Side-chain substitutions in a nanobody against molybdenum cofactor guanylyltransferase

The target is molybdenum cofactor guanylyltransferase from Pseudomonadota.

Target sequence: MNSEATSVSCIILAGGRGRRAGGLDKGLLPYEKKTGENKTAKSKPLIEHVIDAVKNQVDDIVISANRNIESYKSYSANVIGDASEDYQGPLAGIAACLKHCKHELVLVVACDMPNLPGNLVTRLLSEIQNNSISIATVDRHHQLALIIKSNMLDSVQQHLKNNQLKLIQWVESVPYDTVSFNDMPAAFVNLNHLN

Starting nanobody, numbered sequentially along the chain: QVKLEESGGGSVQTGGSLRLTCAASGRDVRPPSMGWFRQAPGKEREFVSGISWDGKILGYADSVKGRFTISRDNAKNTVDLQMNSLKPEDTAIYYCAAMAFDEDIDDPDDYDYWGQGTQVTVSS

Predicted structure:
């Protein structure tokens, strides 16, 4: 682990509505991860698998959540809701969390991707040059796994003020880099694809 | 930007069939998940069916299960909805939609790109 070379904060987006799960909080849904080395890993909430995947790649973790706050606080001292009682999307979650991140470089991931790779940050950083965003792709599809610079907060807030709530609209409004993970497509499977 | 255009709507009698086609074009012609939604007059837009980029069917609304079939042709960049055994309750504007990030397939707020819609009318 070479955390001394680059320091990165992480936002885990746990604010989704969970309509397919009957309105349940997706980050707290139990999941039994099966790895090649450990076939019977313990069943634990999806967000714990995500935390385990990123904790050795980042210095601090902020969880974006609007419900089950006390449950999420058991994983991080920094559990942040957006300004609304209702979930308003991942861009709003990012805006609420960015000022609580310690570092300029911020990894943003969904809470339901239990197989995120151990080299996620290193690979995303390899492309973040003059652009403020580096996004993972699989077969050219954007994944909810990206590094952004924290100085983008004003840009995010301006989009939200203009009722442009979609993360992809913000990403596409600025120059950004993509990093292909076609060598490990299973790393980004989420709840839609886990069953 | 992804651009979605629906076709194949029209009028049919109860028990009839229609095939809707959604053609994707633009910068990213293979969005990761695509779906069909519908909206009857005075009602909220509701999920009909979803399909992934690799052709995995992600679901059907209970009201259409067994009657509707979603399919995807990546060579043509199209997604089709075959609608059989149509009922007057299926009358609606049908919208094709696509996600930029794979999220909840039956939540319209998770879809980033939308077509203009095509009318389906099922008469008694």
């Amino acid at each position: 682990m070479n955390s001394e070379a680059t320091s990165v904060s992480c936002i885990i987006l746990a604010g989704g509505r969970g309509r397919r799960a009957g309105g349940l909080d997706k980050g707290l849904l139990p999941y039994e991860k099966k790895t090649g080395e450990n076939k019977t890993a313990k069943s634990k909430p999806l967000i714990e698998h995500v935390i385990d995947a990123v904790k050795n790649q980042v210095d601090d973790i902020v969880i974006s959540a609007n419900r089950n706050i006390e449950s999420y606080k058991s994983y991080s001292a920094n559990v942040i809701g957006d300004a609304s009682e209702d979930y308003q999307g991942p861009l709003a979650g990012i805006a609420a969390c960015l000022k609580h991140c310690k570092h300029e470089l911020v990894l943003v991931v969904a809470c339901d991707m239990p197989n995120l790779p151990g080299n996620l940050v290193t690979r995303l950083l390899s492309e973040i040059q003059n652009n403020s965003i580096s996004i993972a792709t699989v077969d050219r599809h954007h994944q909810l796994a990206l590094i952004i610079k924290s100085n983008m907060l004003d840009s995010v807030q301006q989009h939200l003020k203009n009722n442009q709530l979609k993360l992809i609209q913000w990403v596409e409004s600025v120059p950004y880099d993509t990093v292909s993970f076609n060598d490990m497509p299973a790393a980004f499977v989420n709840l839609n694809h886990l069953n | 930007q992804v651009k979605l255009e629906e076709s194949g709507g029209g009028s049919v009698q109860t028990g009839g069939s229609l095939r809707l086609t959604c053609a994707a074009s633009g910068r990213d012609v293979r969005p990761p998940s695509m779906g069909w939604f519908r909206q009857a007059p005075g009602k909220e837009r509701e999920f009909v069916s979803g399909i992934s980029w690799d052709g995995k069917i992600l679901g059907y609304a209970d009201s259409v299960k067994g009657r509707f079939t979603i399919s995807r042709d990546n060579a043509k960049n199209t997604v089709d909805l075959q609608m059989n055994s149509l009922k007057p309750e299926d009358t609606a504007i049908y919208y094709c939609a696509a996600m930029a990030f794979d999220e909840d397939i039956d939540d319209p707020d998770d879809y980033d790109y939308w077509g203009q819609g095509t009318q389906v009318t099922v008469s008694s």

All structures and binding outcomes described here are computed predictions, and none has been measured.

Round 1 changes the binder's Phe101 to Thr, Asp109 to Glu and Tyr111 to Trp, all in CDR3. The variant is predicted to bind far worse than the starting design, which remains the incumbent, or best design so far. Phe101 nestles among the target's Ile135, His142, Gln143, Leu144, Leu167 and Ile168, whereas the small, polar threonine misses Ile135 and Leu167. The binder's Asp112 also loses touch with target Ile168. Glu109 keeps the salt bridge to target Arg17, and positions 109 and 111 retain their backbone hydrogen bonds to target Lys166. Lost hydrophobic packing is therefore the likeliest cause.

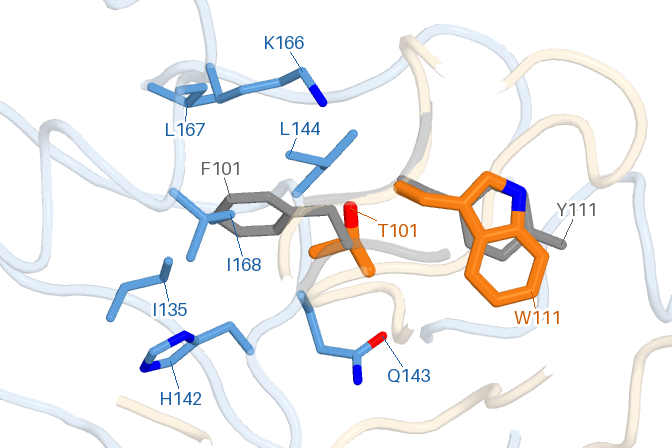
Phe101 to Thr and Tyr111 to Trp, with old side chains gray, new ones orange, and target residues including Ile135, Lys166 and Leu167 blue. These views use one predicted model apiece and draw its polar contacts as dashes; some don't hold up in repeat predictions, and the text doesn't count them.

Round 2 substitutes Phe101 to Tyr and Asp106 to Ser, and predicted binding is weaker. Tyrosine reaches the same target residues as phenylalanine, while Ser106 gives up only a glancing contact with the target's Arg19 and Arg20. The contacts offer no clear explanation, although placing a hydroxyl among mostly nonpolar side chains may carry a desolvation cost.

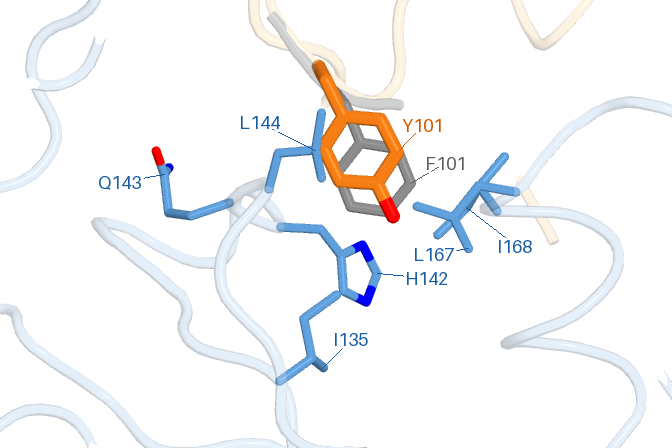
Phe101 to Tyr among the target's Ile135, His142, Gln143, Leu144, Leu167 and Ile168.

Round 3 pairs Phe101 to Tyr with Glu103 to Lys. The calculation strongly disfavors the pair. In the incumbent, the backbone of Glu103 hydrogen-bonds to target Asn192; the variant cannot be placed reliably, so its contacts are unknown. Since Tyr101 accompanies a smaller loss in round 2, reversing a charge near this basic part of the target plausibly adds to the damage.

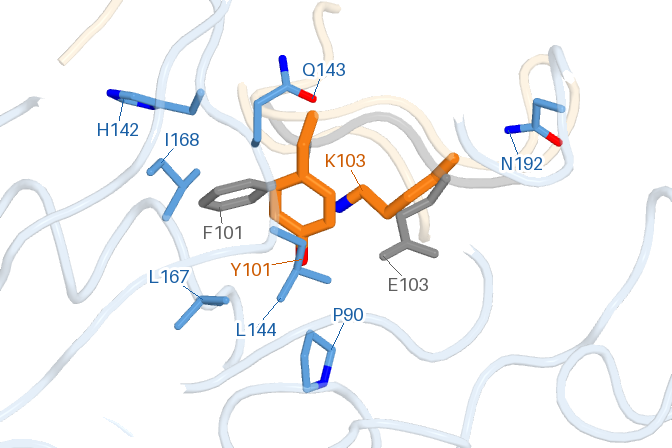
Phe101 to Tyr and Glu103 to Lys, with target residues including Leu144, Ile168 and Asn192.

In round 4 the substitutions are Arg30 to Thr in CDR1, and Asp106 to Tyr and Asp107 to Asn in CDR3. Predicted binding is about the same, and the incumbent stays. Asn107 loses the aspartate's salt bridges to target Arg17 and Arg19, and Tyr106 finds no lasting partner. Position 30 trades a backbone hydrogen bond to target His141 for one to Arg140, while the binder's Asp28 and Val29 gain contacts with that same loop. Either these gains offset the losses, or the salt bridges contribute little.

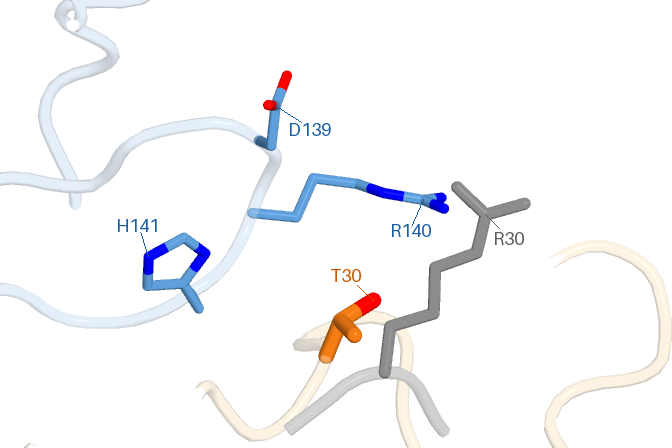
Arg30 to Thr beside the target's Asp139, Arg140 and His141.

Round 5 tries Phe101 to Ile with Asp107 to Gln, and the result is inferior by the score. Isoleucine touches the target's His142, Leu144 and Ile168 but no longer Ile135, Gln143 or Leu167. Gln107 rests against target Arg19 without the former salt bridges. Round 4 tolerates losing that charge, so suspicion falls on position 101, where hydrophobicity without the ring's reach seems insufficient.

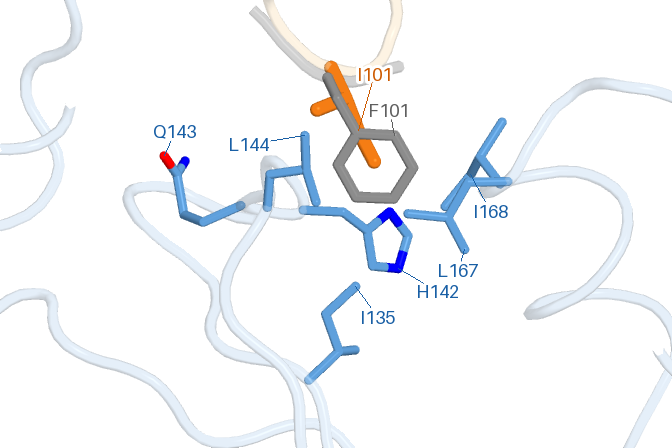
Phe101 to Ile, with target residues including Ile135, Gln143 and Leu167.

Round 6 makes Trp53 to Tyr and Leu58 to Ile in CDR2, along with Asp106 to Ser. This design is predicted to bind better and becomes the incumbent, carrying all three substitutions forward. Tyr53 lies against target His141, as the tryptophan does before it. Ile58 drops faint contacts with target Arg20 and Asn192, and Ser106 only brushes Arg20. A smaller aromatic ring appears sufficient beside the histidine, but these contacts do not explain the gain, and no one substitution can take the credit.

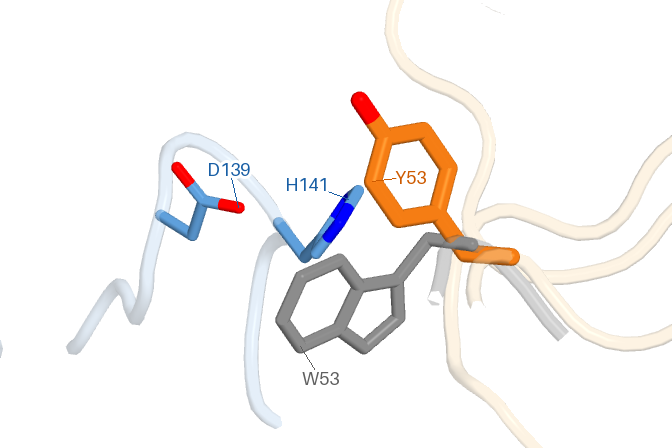
Trp53 to Tyr near the target's Asp139 and His141.

Round 7 changes Tyr53 to His, Phe101 to Ile and Asp109 to Leu. Together they are predicted to destabilize the complex greatly. His53 leaves target His141 and only grazes His193, and Ile101 again falls short of target Ile135 and Leu167. Leu109 keeps the backbone bond to target Lys166 but cannot form the aspartate's salt bridges with Arg17 and Arg19. The binder's Asp102 and Asp112 also lose contacts, so the penalty may have several sources.

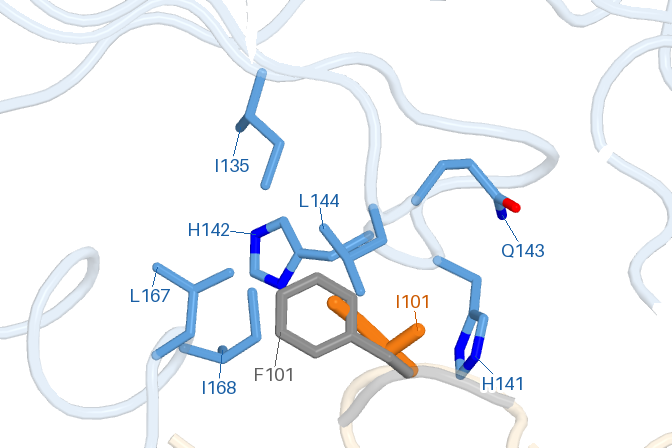
Phe101 to Ile, with target residues including Ile135, His141, Leu144 and Leu167.

Round 8 removes two CDR3 hydroxyls through Tyr111 to Phe and Tyr113 to Phe. The variant is about level with the incumbent by the score and is not kept. Position 111 bonds to target Lys166 through its backbone, which phenylalanine preserves. Position 113 exchanges a hydrogen bond to target Glu172 for packing against Ile168, so neither hydroxyl seems essential.

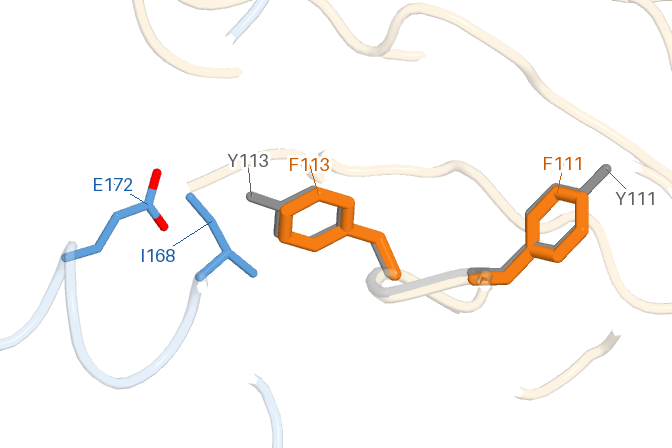
Tyr111 to Phe and Tyr113 to Phe, with the target's Ile168 and Glu172.

Round 9 introduces Pro108 to Trp, Tyr111 to Trp and Asp112 to Met. Predicted binding is much weaker. In the incumbent, Pro108 has no regular partner, Tyr111 bonds to target Lys166, and Asp112 sits against target Ile168. The variant yields no trustworthy arrangement to compare with this. Added bulk, a lost charge and removal of the proline's backbone constraint could each disturb CDR3.

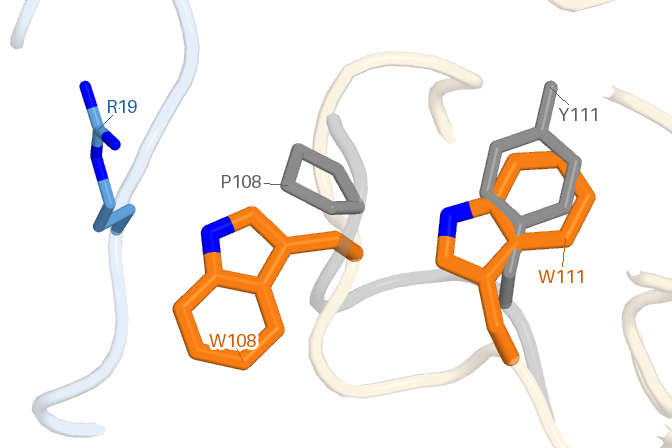
Pro108 to Trp and Tyr111 to Trp, shown with the target's Arg19.

Round 10 combines Phe101 to Leu, Asp104 to Leu and Tyr113 to Phe, a set heavily disfavored by the calculation. The incumbent's Asp104 lies against target Arg20 and hydrogen-bonds to its backbone, but the variant's placement is too uncertain to show what replaces this. Phe113 is tolerated in round 8, which points toward one or both leucines.

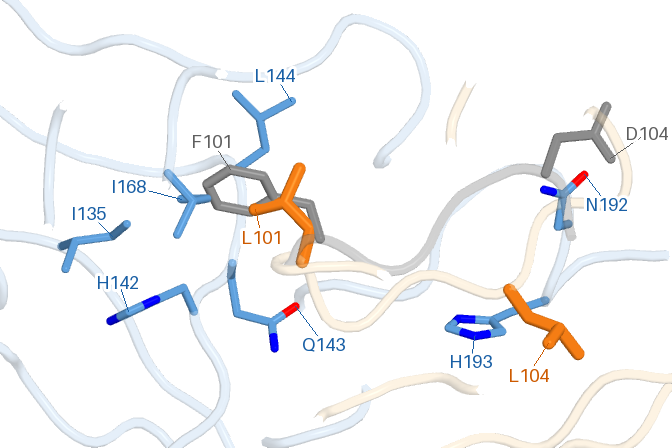
Phe101 to Leu and Asp104 to Leu, with target residues including Ile135, Leu144 and Asn192.

Round 11 brings Ile57 to Met in CDR2 and Asp104 to Tyr. Predicted binding hardly moves, and the incumbent stands. Methionine keeps the contact with target His193 and extends to Asn192. Tyr104 loses the hydrogen bond to target Arg20 but still leans on that residue. Position 104 apparently need not be acidic, which makes Leu101 the stronger suspect in round 10.

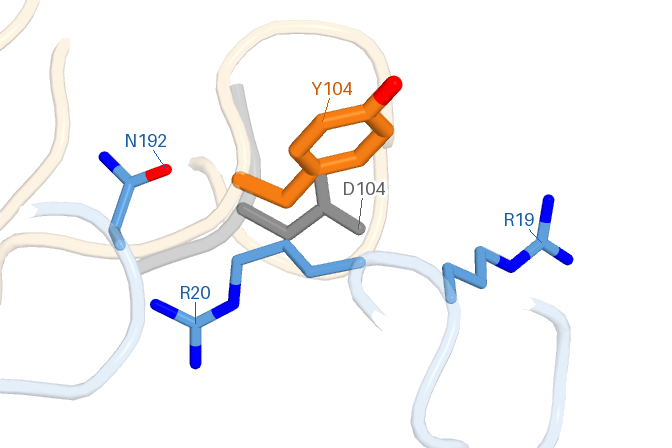
Asp104 to Tyr beside the target's Arg19, Arg20 and Asn192.

Round 12 substitutes Glu103 to Asp and Pro108 to Glu. The pair is predicted to stabilize the complex, and both pass into the new incumbent. Asp103 preserves the salt bridge to target Lys26 and hydrogen-bonds to Asn192 through its side chain, where Glu103 uses its backbone. Glu108 only skims target Arg20. The shorter acid may fit better between its partners, and extra negative charge may suit the arginine-rich target loop, but the round does not separate these effects.

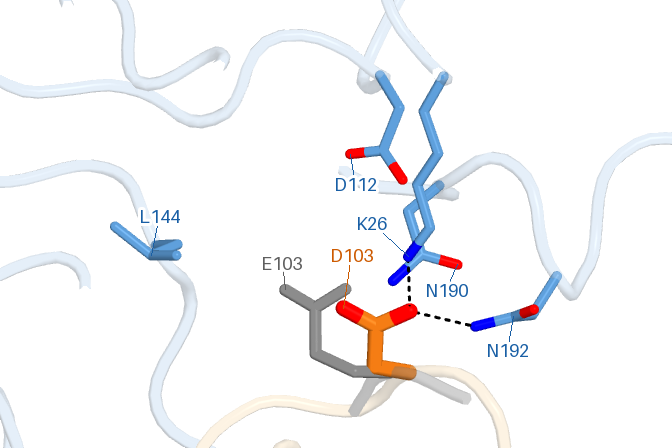
Glu103 to Asp, with target residues including Lys26, Asn190 and Asn192.

Round 13 makes Asp103 to His, Glu108 to Trp and Tyr111 to Glu. The design is far inferior by the score. His103 loses the links to target Lys26 and Asn192, and the binder shifts on the target. Trp108 now makes a backbone bond to target Arg20, and Glu111 engages target Pro90, Lys166 and Leu167. The binder's Asp102 gives up its bond to target His193 and meets His142 and Gln143 instead. These new contacts seem unable to repay the loss of the original arrangement.

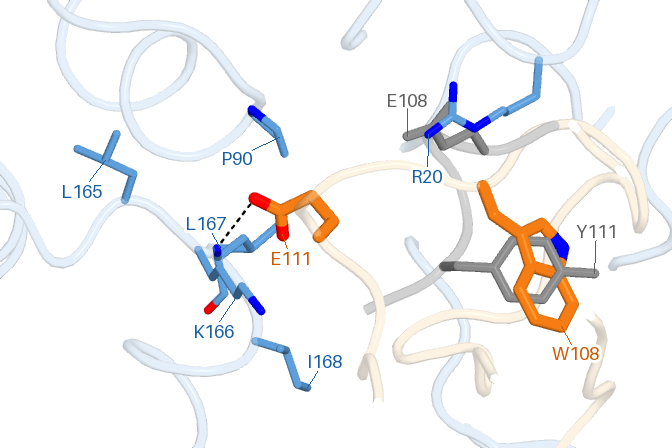
Tyr111 to Glu and Glu108 to Trp, with the old binder overlaid on the new pose near the target's Arg20, Pro90, Lys166 and Leu167.

Round 14 tests Arg30 to Ile with Asp110 to Gly. The calculation has no real preference, so neither is kept. Ile30 loses a salt bridge to target Asp139 but also removes a positive charge from beside Arg140, and these effects may cancel. Its backbone bonds and packing with target Arg140 and His141 persist. Position 110 has no stable contact in either form, while the binder's Asp102 takes over the bond to target Asn192 from Asp103.

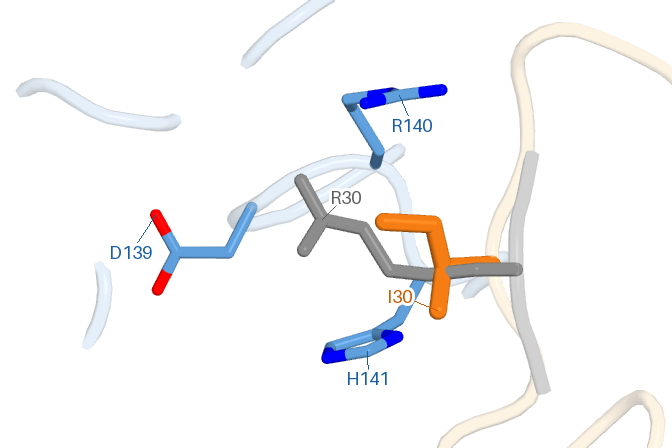
Arg30 to Ile alongside the target's Asp139, Arg140 and His141.

Round 15 changes Asp104 to Asn and Ser106 to Lys, leaving predicted binding essentially unchanged and the incumbent in place. Asn104 gives up packing against target Arg20 for a faint contact with Asn192. Neither serine nor lysine at 106 engages the target consistently. A less negative loop seems tolerable when the changes fall at these peripheral positions.

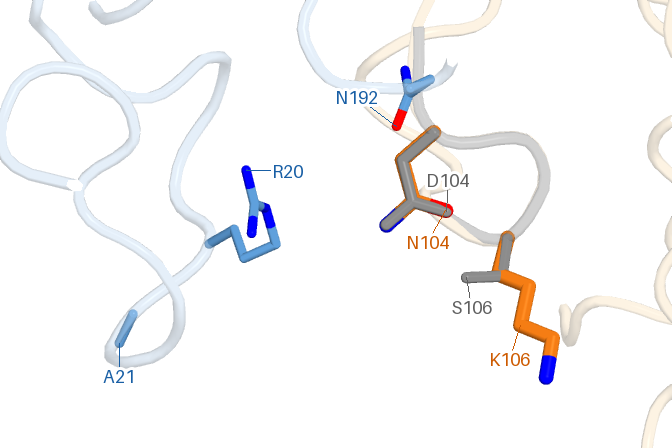
Asp104 to Asn and Ser106 to Lys, with the target's Arg20, Ala21 and Asn192.

In round 16, Ile57 to Thr accompanies Met99 to Gln in CDR3. The variant is predicted to bind about as well as the incumbent and is not adopted. Thr57 no longer rests on target His193, and position 99 has no persistent target partner before or after. The isoleucine's contact therefore appears to contribute little.

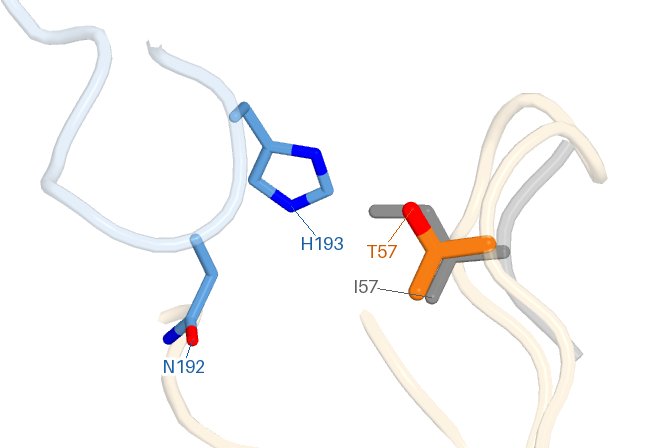
Ile57 to Thr near the target's Asn192 and His193.

Round 17 joins Phe101 to Leu with Asp103 to Glu, and the design is predicted to bind far worse. Leucine, like threonine and isoleucine, misses the target's Ile135 and Leu167. Glu103 returns to a backbone bond with target Asn192 and here lacks the Lys26 salt bridge. The binder's Asp112 and Tyr113 also stop packing against target Ile168. Earlier incumbents carry Glu103, so the missing ring probably matters more, though both substitutions may contribute.

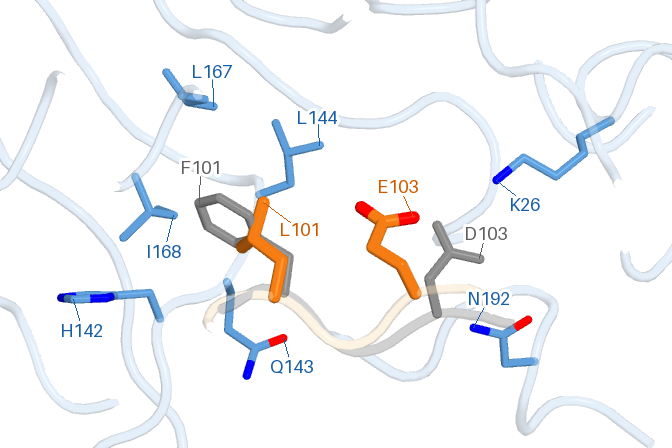
Phe101 to Leu and Asp103 to Glu, with target residues including Lys26, Leu144, Leu167 and Asn192.

Round 18 makes Pro31 to Ala in CDR1, with Ala100 to Val and Asp102 to Gly in CDR3. The calculation disfavors this variant. Val100 retains alanine's contact with target Ile168, but Gly102 loses the hydrogen bonds to target Asn190 and His193. Ala31 sheds a marginal contact with target His141, and the binder's Arg30 and Pro32 loosen their hold on that histidine. Losses in either loop could be responsible, and new bonds from the binder's Asp104 to target Arg20 apparently do not compensate.

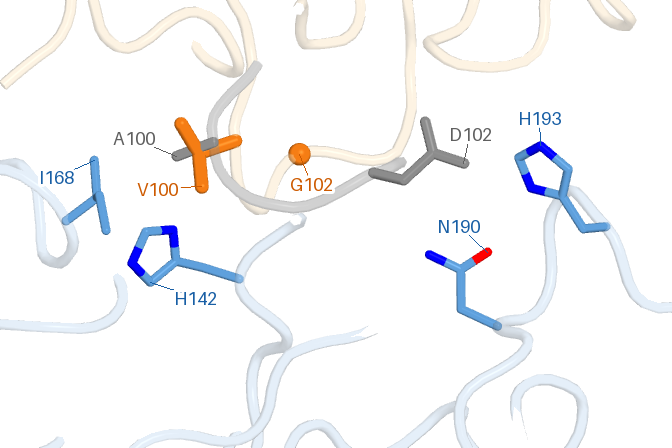
Ala100 to Val and Asp102 to Gly, with the target's His142, Ile168, Asn190 and His193.

The best design overall is the incumbent from round 12, which is predicted to bind far better than the start and has a confidently modelled interface. It carries Trp53 to Tyr, Leu58 to Ile, Glu103 to Asp, Asp106 to Ser and Pro108 to Glu.

Final sequence: QVKLEESGGGSVQTGGSLRLTCAASGRDVRPPSMGWFRQAPGKEREFVSGISYDGKIIGYADSVKGRFTISRDNAKNTVDLQMNSLKPEDTAIYYCAAMAFDDDISDEDDYDYWGQGTQVTVSS

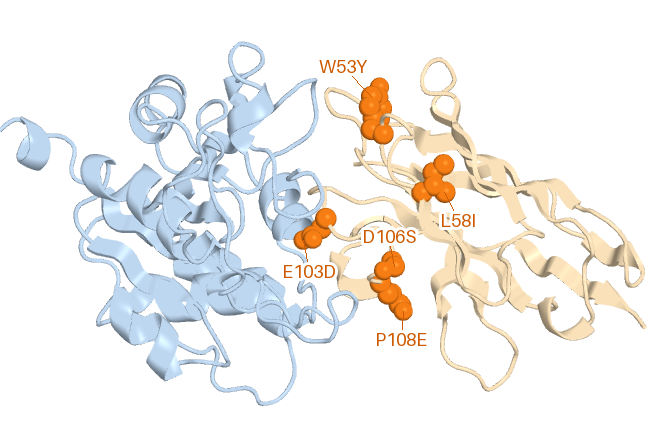
The whole final complex, with the target pale blue, the binder pale orange, and side chains that differ from the start as orange spheres.

The predictions favor a binder whose CDR3 supplies a hydrophobic anchor flanked by well-placed acids. The anchor is Phe101, whose ring spans the target's pocket from His142 and Ile168 to Ile135 and Leu167. Every design with Thr, Ile, Leu or Tyr there is disfavored, although each also carries other substitutions. Beside it, the favored pattern has Asp102 meeting target Asn190 and His193, Asp103 linking target Lys26 and Asn192, and Asp109 pairing with target Arg19, with Glu108 close by. Outside CDR3, Pro32 and Tyr53 lie against target His141, and the backbone of position 30 bonds to the same target loop.

The calculations leave latitude at binder positions 30, 57, 99, 104, 106 and 110, and accept phenylalanine at 111 and 113. They argue against shrinking or hydroxylating the ring at 101, and against combinations that put Lys or His at 103, strip the acid from 102 or 109, or bring tryptophan into 108 or 111.